The surface covered by the binder runs along an exposed strand near the target's amino terminus and spreads onto neighbouring strands, loops and a helix, mixing charged side chains with hydrophobic patches. The target is a bacterial DUF4160 domain-containing protein, and the binder is an antibody Fv, numbered sequentially along each chain. All structures and binding effects here are computed, and only experiments could confirm them.

The target sequence: MPTLRIDGYKFRFYSSDQLEPQHVHVLRDKNVAKIWLRPVSVQYNRGYRSEELNAILRLTRENQAVLLEAWYGYFSK

The starting design, our first lead: VH: EVKLEESGGGLVQAGGSMKLSCVASGFTGSPYITNWVRQSPEKGLEWVAEIERLKYSSATHYAESVKGRFSISRDDSRSTVYLQMNNLRAEDTGIYYCTRDAYLFTGVMQYWGQGTSVTVSS VL: DIVLTQSPASLAVSPGQRATISCRPSESLSIHDDNDLNWFQQKPGQPPKLLIYALSNLASGVPARFTGSGSGTDFSLNIHPMEEDDIAMYFCQQDRPFYRTFGGGTKLEIK

Backbone model:
């Protein structure tokens, strides 16, 4: 399960995610957000406050290409 | 061949300053995360700082024990990461290693240099 | 900070037998079934070497006789069969966002 570390956050893909549209889980402590990658939007937020979630969305948009490359590299194997 | 080489360590008086360098060679691909980790007999292994190299990010993070005193930076043209250490204390004494991840900036400390020794005398 | 308590501090194992090293975090590392614990080996005069990352994944070139396992607040590194080349210090490391901490180390010797 690939994990990228962007601005200290863990951006993680799980093996069970293969049958869903491209997305990433963004993890810090007990907080998790599930974020679609095409287009970037929040599916699920557990624990992040609005300001931090917006910063995470900004990071995700800025790094969308790298995250999509990681998704396809992981699940196309 | 992948190589990390630290330099700049030595003896320094408490309250003084020192700048460490970590030169990388043999790496391919752009994205990486560089860390500094120090080791002493008293405290063992202790993470110090990280710097990210991403298209839109040079994020840095520090251990609480060094925050405000240490500054990590990079010069991509020289493939070098620096650790500026100010207001040094006896507890900063140790061997300082730089580390780098292998792929996709996972943050996993795959590659380690040989370390540079820092001694802070009181 | 998450403190990682390793035990034993020192252990001696005969070649061919099993060595087991414990790592116990001060709070659970299990977040959404993830357990981000790494293991490092360090021989005298050398930097640490990555053995296992993300709980149970072997780093490149690490033999299958090294096994990482556990969850929550209870993790272990197993070495079986023990070989003379395995004489070293072993450290666990938790790998949370924004910071990392290491265990105090376990010295492994030939009995």
């Amino acid at each position: 399960m690939p994990t990228l570390r962007i601005d200290g956050y863990k951006f993680r893909f799980y093996s069970s995610d293969q049958l869903e549209p491209q997305h990433v889980h963004v993890l810090r402590d007990k907080n998790v957000a599930k974020i679609w990658l095409r287009p970037v939007s929040v599916q699920y937020n557990r624990g992040y406050r609005s300001e931090e979630l917006n910063a995470i969305l900004r990071l995700t948009r800025e790094n969308q290409a790298v995250l999509l490359e990681a998704w396809y590299g992981y699940f196309s194997k | 061949e992948v190589k990390l080489e630290e330099s700049g360590g030595g003896l320094v008086q408490a309250g003084g300053s020192m700048k460490l360098s970590c030169v990388a060679s043999g790496f391919t691909g752009s994205p990486y995360i560089t860390n500094w980790v120090r080791q002493s007999p008293e405290k063992g292994l202790e993470w110090v700082a990280e710097i990210e190299r991403l298209k839109y990010s040079s994020a840095t993070h520090y251990a609480e024990s060094v925050k405000g005193r240490f500054s990590i930076s990079r010069d991509d043209s020289r493939s070098t990461v620096y650790l500026q250490m100010n207001n040094l204390r006896a507890e900063d004494t140790g061997i300082y290693y730089c580390t780098r991840d292998a792929y996709l900036f996972t943050g996993v400390m795959q590659y380690w240099g040989q370390g540079t020794s820092v001694t802070v005398s009181s | 900070d998450i403190v990682l308590t390793q035990s034993p501090a020192s252990l001696a194992v005969s070649p061919g037998q099993r060595a087991t090293i414990s790592c116990r975090p001060s709070e659970s590392l299990s977040i959404h079934d993830d357990n981000d614990l790494n293991w490092f080996q360090q021989k005298p005069g050398q930097p640490p070497k990555l053995l296992i990352y993300a709980l149970s994944n072997l780093a490149s070139g690490v033999p299958a006789r090294f096994t990482g396992s556990g969850s929550g607040t209870d993790f272990s590194l197993n070495i079986h069969p023990m070989e003379e080349d395995d004489i070293a210090m072993y450290f666990c490391q938790q790998d949370r966002p924004f910071y990392r901490t290491f265990g105090g180390g376990t010295k492994l010797e030939i009995k």

We begin with heavy-chain Phe105Leu and Thr106Arg, plus light-chain Asp95Arg and Tyr99Asp. Phe105 rests against target Leu4 and Val66, Asp95 forms salt bridges with target Arg5 and Lys10, and the other two only graze the strand. The modelled interaction gets weaker, and no reliable pose emerges. Adding arginines near a positive patch plausibly causes repulsion.

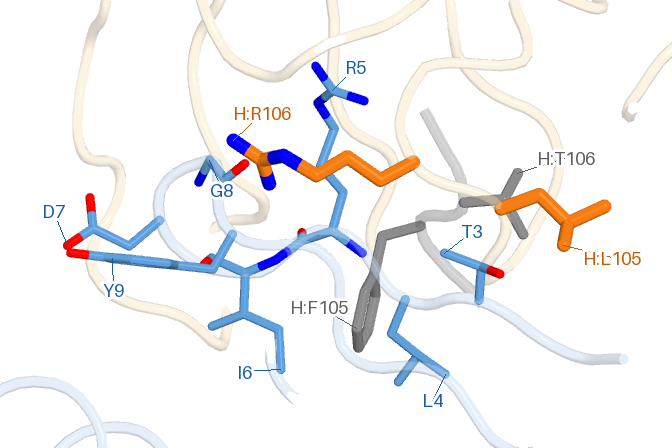
Heavy-chain Thr106Arg and Phe105Leu are overlaid on the earlier pose beside target Thr3 to Tyr9, with old side chains gray, new ones orange and the target blue. Only one of the repeated predictions is pictured each time, with dashes for its possible hydrogen bonds; the text counts only contacts that most of the models share.

Trial two combines heavy-chain Ile33Glu and Glu50Gln with light-chain His32Gln and Asp95Trp. Ile33, Glu50 and Asp95 all meet target Arg5, while His32 touches target Leu27 and Val32. This set is expected to hurt. Its placement is uncertain, perhaps because Arg5 loses its established acidic partners.

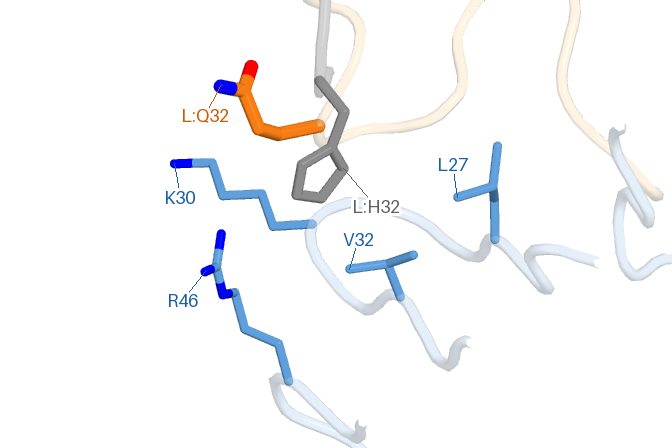
Light-chain His32Gln is overlaid on the earlier pose near target Leu27, Val32 and Arg46.

Next come heavy-chain Glu52Arg and Leu104Tyr, with light-chain Asp34Val and Phe98Ser. Glu52 hydrogen-bonds to the backbone of target Asp7 and Gly8, and Leu104 brushes target Leu4. Asp34 pairs with target Arg12, and Phe98 lies against target Gly8, Tyr9 and Arg28. The modelled interaction weakens, leaving no dependable structure to tell us why.

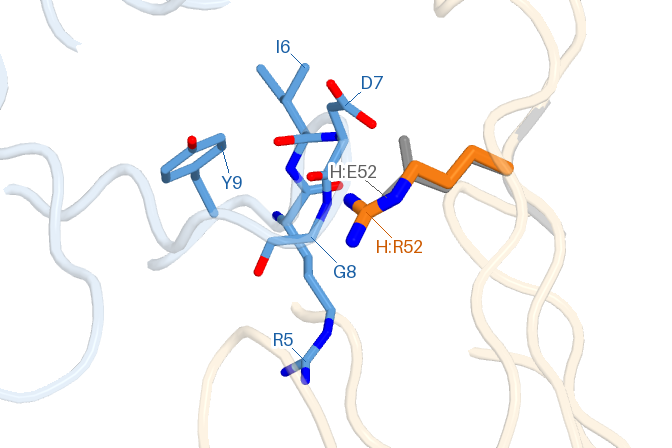
Heavy-chain Glu52Arg is overlaid on the earlier pose by target Asp7 and Gly8.

Trial four makes heavy-chain Tyr56His, Phe105Ile and Thr106Trp, and light-chain Asp36Gly. Tyr56 touches target Glu62, Phe105 and Thr106 line the exposed strand, and Asp36 bridges target Lys10 and Arg12. Together they are expected to hurt. The pose is unresolved, though glycine clearly cannot supply those salt bridges.

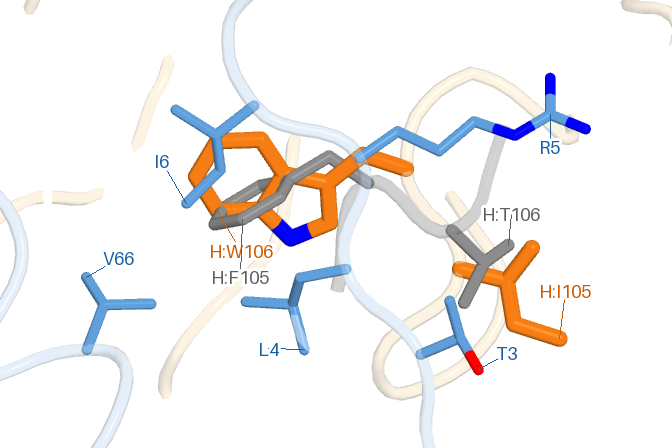
Heavy-chain Thr106Trp and Phe105Ile appear with target Thr3, Leu4 and Val66.

In trial five we have heavy-chain Ala102Gly, Leu104Met and Phe105Asp, plus light-chain His32Glu. Ala102 has no lasting contact, Leu104 skims the strand, Phe105 covers target Leu4 and Val66, and His32 sits by target Leu27 and Val32. The modelled interaction gets stronger, and this becomes the current lead. Glu32 gains a salt bridge to target Arg46 and a hydrogen bond to target Tyr44. These may outweigh the packing lost with Phe105, although no mutation is tested alone.

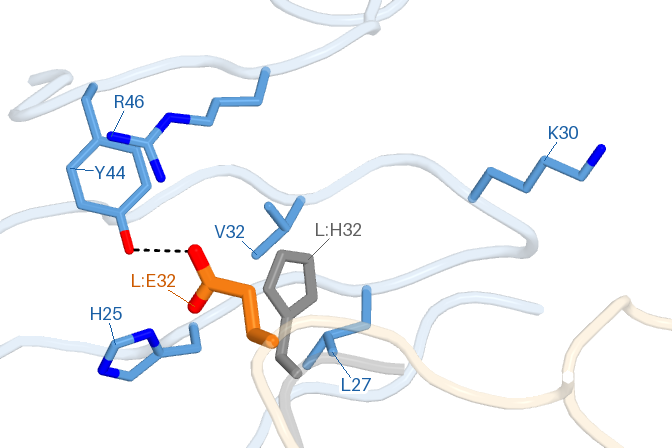
Light-chain His32Glu is shown among target Val32, Tyr44 and Arg46.

On that background, trial six tries heavy-chain Glu52Tyr, Tyr56Arg and Gly107Asp, with light-chain Glu32Gln. Glu52 binds the backbone at target Asp7, Tyr56 touches target Glu62, Gly107 grazes target Arg5, and Glu32 holds target Tyr44 and Arg46. The result is a weaker modelled interaction. Asp107 gains a salt bridge to Arg5, but the polar bonds of positions 52 and 32 vanish and Arg56 finds no stable partner, probably a net loss.

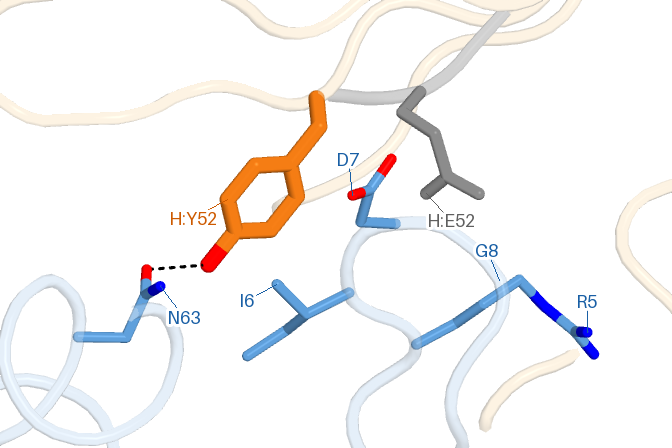
Heavy-chain Glu52Tyr is drawn beside target Ile6, Asp7 and Gly8.

Trial seven brings heavy-chain Glu50Gln and Gly107Phe, and light-chain Ile31Lys and Asp34Ser. Glu50 and Gly107 face target Arg5, Ile31 contacts target Leu27 and Lys30, and Asp34 binds target Arg12 and Tyr14. These changes are expected to hurt, and the binder cannot be placed reliably. Removing acids while adding lysine may suit this basic surface poorly.

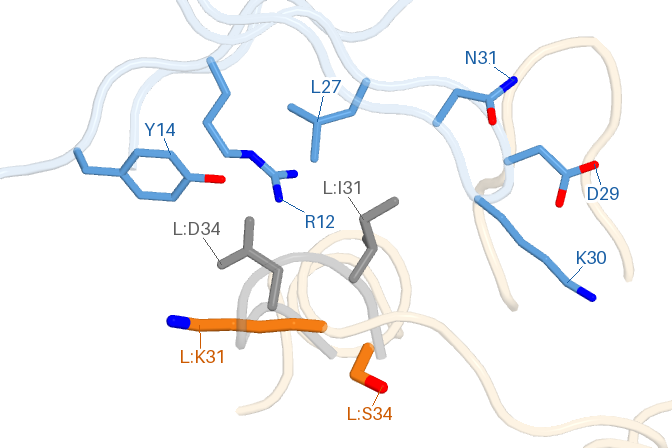
Light-chain Asp34Ser and Ile31Lys are overlaid on the earlier pose near target Arg12, Tyr14 and Lys30.

Now consider heavy-chain Ile33Val and Gly107Val, with light-chain Asp34His and Pro97Leu. Ile33 leans on target Arg5, Gly107 and Pro97 make only glancing contacts, and Asp34 binds target Arg12 and Tyr14. The modelled interaction strengthens, so all four carry forward. His34 nestles against target Met1 and Tyr14, Leu97 meets target Asp29, and heavy-chain Tyr56 moves onto target Leu4 and Val66. The new packing apparently compensates for the lost salt bridge.

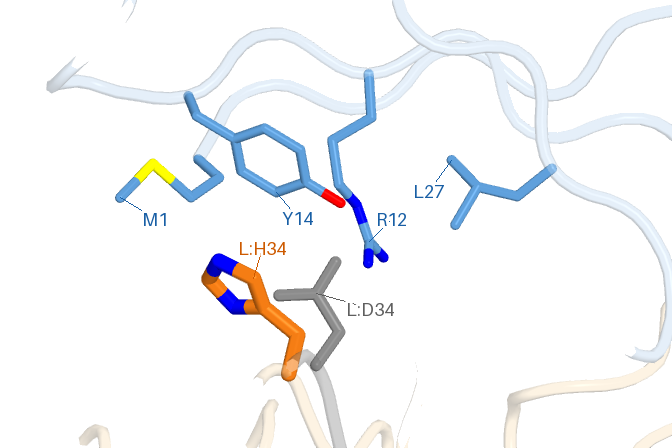
Light-chain Asp34His appears with target Met1, Arg12 and Tyr14.

Trial nine changes light-chain residues: Ile31Gln, Glu32Ser, Leu97Arg and Phe98Trp. Ile31 touches target Leu27 and Lys30, and Glu32 now hydrogen-bonds to target Tyr14, His25 and Tyr44. Leu97 meets target Asp29, and Phe98 contacts target Gly8 and Arg28. Here the modelled interaction gets weaker. Serine seems too short to keep Glu32's bonds, and Arg97's new salt bridge to Asp29 merely replaces one from light-chain Arg96.

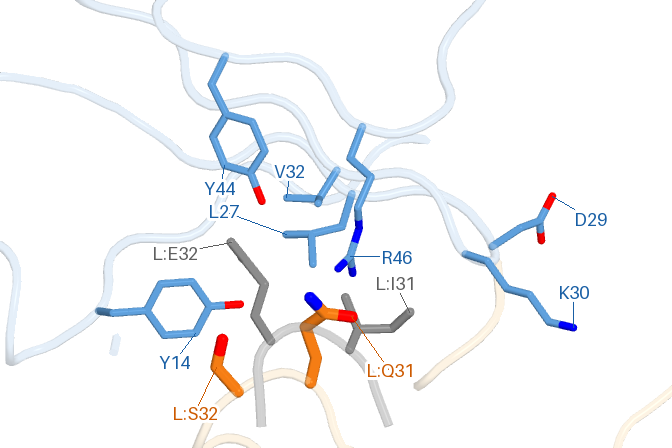
Light-chain Ile31Gln and Glu32Ser are shown near target Tyr14, Leu27 and Tyr44.

Trial ten makes light-chain Asp36Arg, Asp95Glu, Phe98Trp and Arg100Lys. Both aspartates pair with target Lys10, and Asp36 also with target Arg12. Phe98 rests on target Gly8 and Arg28, while Arg100 sits near the like-charged target Arg5. The modelled interaction gets far weaker, with no trustworthy pose. Charge reversal at 36 is a likely contributor.

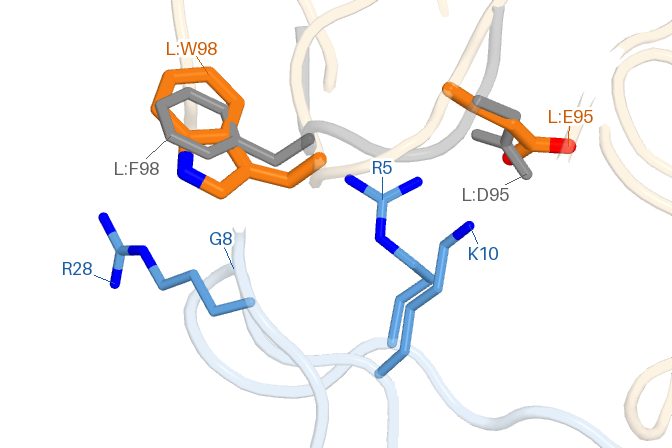
Light-chain Phe98Trp and Asp95Glu are overlaid on the earlier pose by target Gly8, Lys10 and Arg28.

Then we take heavy-chain Thr106Ile with light-chain Asp95Arg, Leu97Ala and Arg100His. Thr106 hydrogen-bonds to the backbone of target Thr3, Asp95 holds target Lys10, Leu97 touches target Asp29, and Arg100 neighbours target Arg5. This is expected to hurt badly. No clear pose results, but losing a hydroxyl and confronting Lys10 with arginine could both matter.

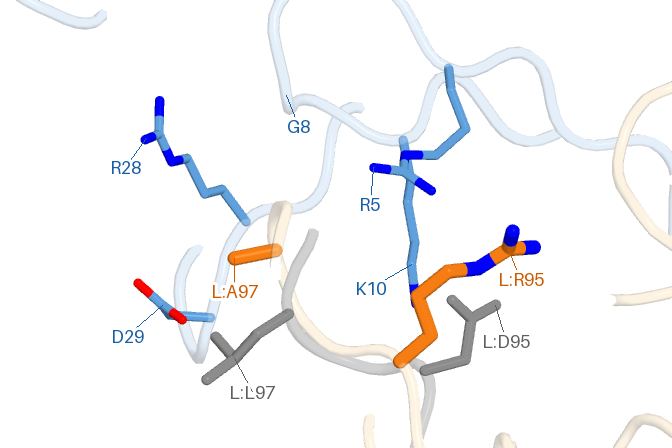
Light-chain Asp95Arg and Leu97Ala are drawn with target Lys10 and Asp29.

Trial twelve joins heavy-chain Met104Tyr and Asp105Asn to light-chain Arg96Leu and Phe98Ser. Met104 touches target Leu4 and Ala70, and Asp105 now hydrogen-bonds along the exposed strand. Arg96 pairs with target Asp29, and Phe98 contacts target Gly8 and Arg28. Overall, the modelled interaction weakens. Tyr104 finds a hydrogen bond to target Glu69, but the other three largely disengage, which probably costs more.

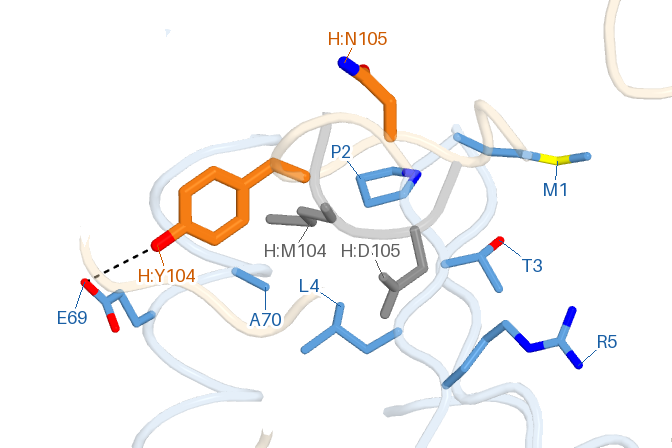
Heavy-chain Met104Tyr and Asp105Asn appear beside target Thr3, Leu4 and Glu69.

Trial thirteen uses heavy-chain Glu52Arg and Met104Tyr, with light-chain His34Val and Leu97Val. Glu52 binds the backbone of target Asp7 and Gly8, Met104 touches target Leu4 and Ala70, His34 meets target Met1 and Tyr14, and Leu97 meets target Asp29. The combination is expected to help and becomes the current lead.

The binder shifts. Tyr104 pairs its backbone with target Arg5, lies against target Ile6 and Val66, and hydrogen-bonds to target Asn63. Arg52 keeps a bond to Asp7's backbone, while heavy-chain Glu50 switches from Arg5 to target Arg28. Val34 and Val97 add packing on target Arg12 and Lys30, respectively. Arg52, Tyr104 and Val34 all appeared in trial three's weaker variant, so their value seems to depend on the surrounding residues and pose.

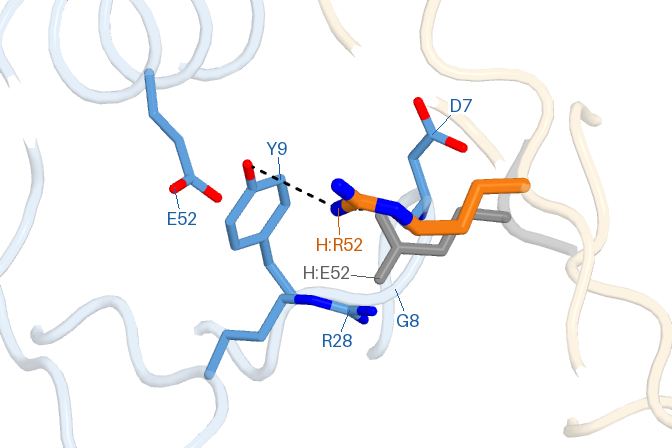
Heavy-chain Glu52Arg is shown near target Asp7 and Arg28, with the old binder overlaid on the new pose.

Trial fourteen makes heavy-chain Arg52Lys, Lys55Leu, Ser57Gly and Tyr104Phe. Arg52 contacts target Asp7 and Arg28, Lys55 and Ser57 just brush the target, and Tyr104 bonds to target Asn63. The modelled interaction gets much weaker. Without a credible pose, we can only suspect the missing tyrosine hydroxyl or altered loop geometry.

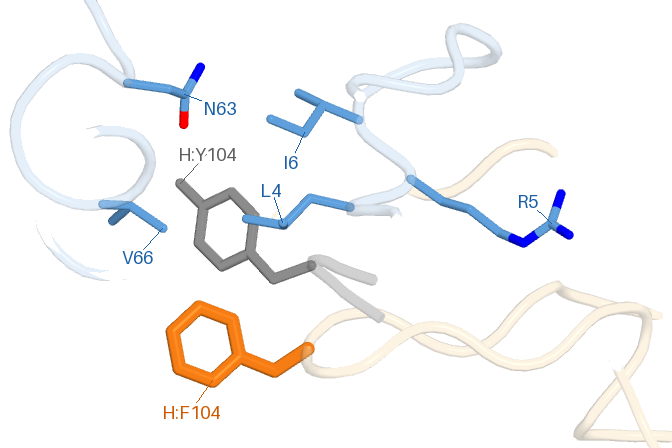
Heavy-chain Tyr104Phe is overlaid on the earlier pose by target Ile6, Asn63 and Val66.

In trial fifteen, heavy-chain Leu54Gly, Asp101Asn and Tyr104Ala accompany light-chain Phe98Val. Leu54 touches target Asp7 and Tyr9, Asp101 target Arg5, Tyr104 target Ile6 and Val66, and Phe98 target Arg28 and Asp29. They are expected to hurt considerably. The pose is again uncertain, and shrinking the large side chains presumably removes too much packing.

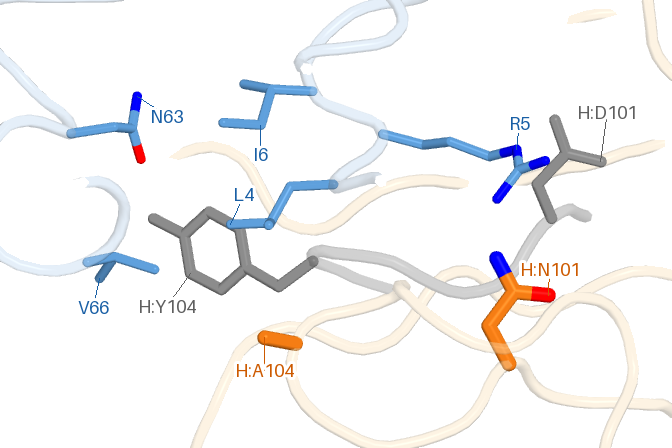
Heavy-chain Tyr104Ala and Asp101Asn are drawn with target Arg5, Ile6 and Val66.

Trial sixteen combines heavy-chain Arg53Leu with light-chain Ile31Phe, Asp33Gly and Val34Ile. Arg53's backbone bonds to target Asp7, Asp33 bonds to target Ser15, and Ile31 and Val34 flank target Tyr14. We get a weaker modelled interaction. Leu53 and Ile34 preserve their contacts, but Phe31 moves to target Leu27 and Lys30. The Ser15 bond disappears, as does the backbone pairing of heavy-chain Tyr104 and Asp105 with target Arg5, which may explain the decline.

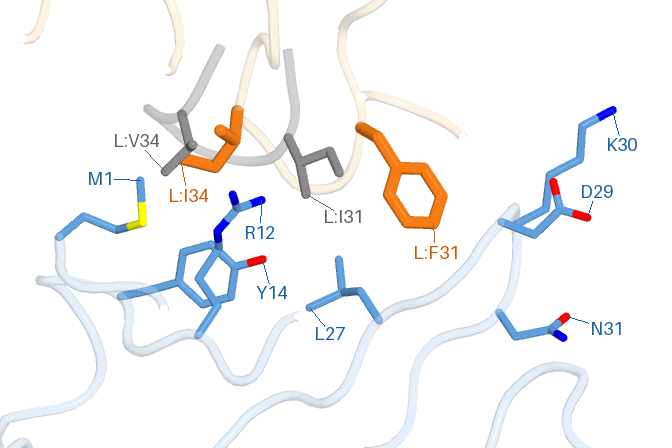
Light-chain Val34Ile and Ile31Phe appear near target Arg12, Tyr14 and Leu27.

The best design is therefore trial thirteen's, which builds on trials five and eight. Its modelled interaction is far stronger than the starting design's, although its predicted interface is only moderately certain.

Its sequence: VH: EVKLEESGGGLVQAGGSMKLSCVASGFTGSPYVTNWVRQSPEKGLEWVAEIRRLKYSSATHYAESVKGRFSISRDDSRSTVYLQMNNLRAEDTGIYYCTRDGYYDTVVMQYWGQGTSVTVSS VL: DIVLTQSPASLAVSPGQRATISCRPSESLSIEDVNDLNWFQQKPGQPPKLLIYALSNLASGVPARFTGSGSGTDFSLNIHPMEEDDIAMYFCQQDRVFYRTFGGGTKLEIK

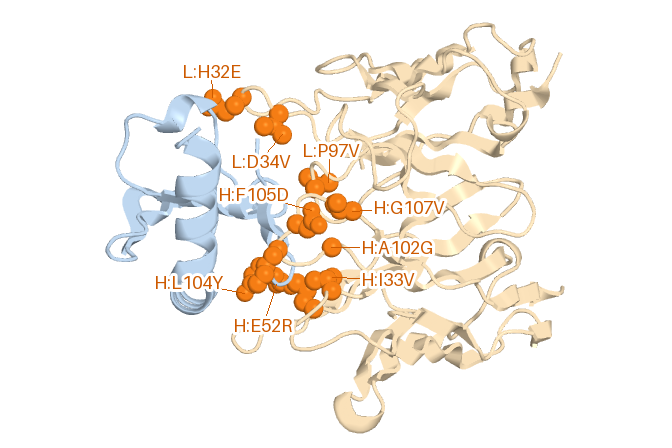
The final complex has the target in pale blue, the binder in pale orange and side chains changed from the start as orange spheres.

So what does this target want? The predictions favor backbone pairing of heavy-chain residues 104 to 106 with target Thr3 and Arg5, with tyrosine at 104 reaching target Ile6, Asn63 and Val66. They favor acids facing the basic residues: light-chain Asp36 for target Lys10 and Arg12, light-chain Asp95 for target Arg5, and heavy-chain Glu50 for target Arg28. Around these, heavy-chain residues 52 to 54 hydrogen-bond to target Asp7, and light-chain Glu32, Val34, Val97 and Phe98 cover target Tyr14 and Arg28 to Lys30.

The predictions argue against neutralizing or reversing those anchoring acids, or shrinking heavy-chain Tyr104 and light-chain Phe98. Because the mutations always came in groups, each of these preferences remains an inference.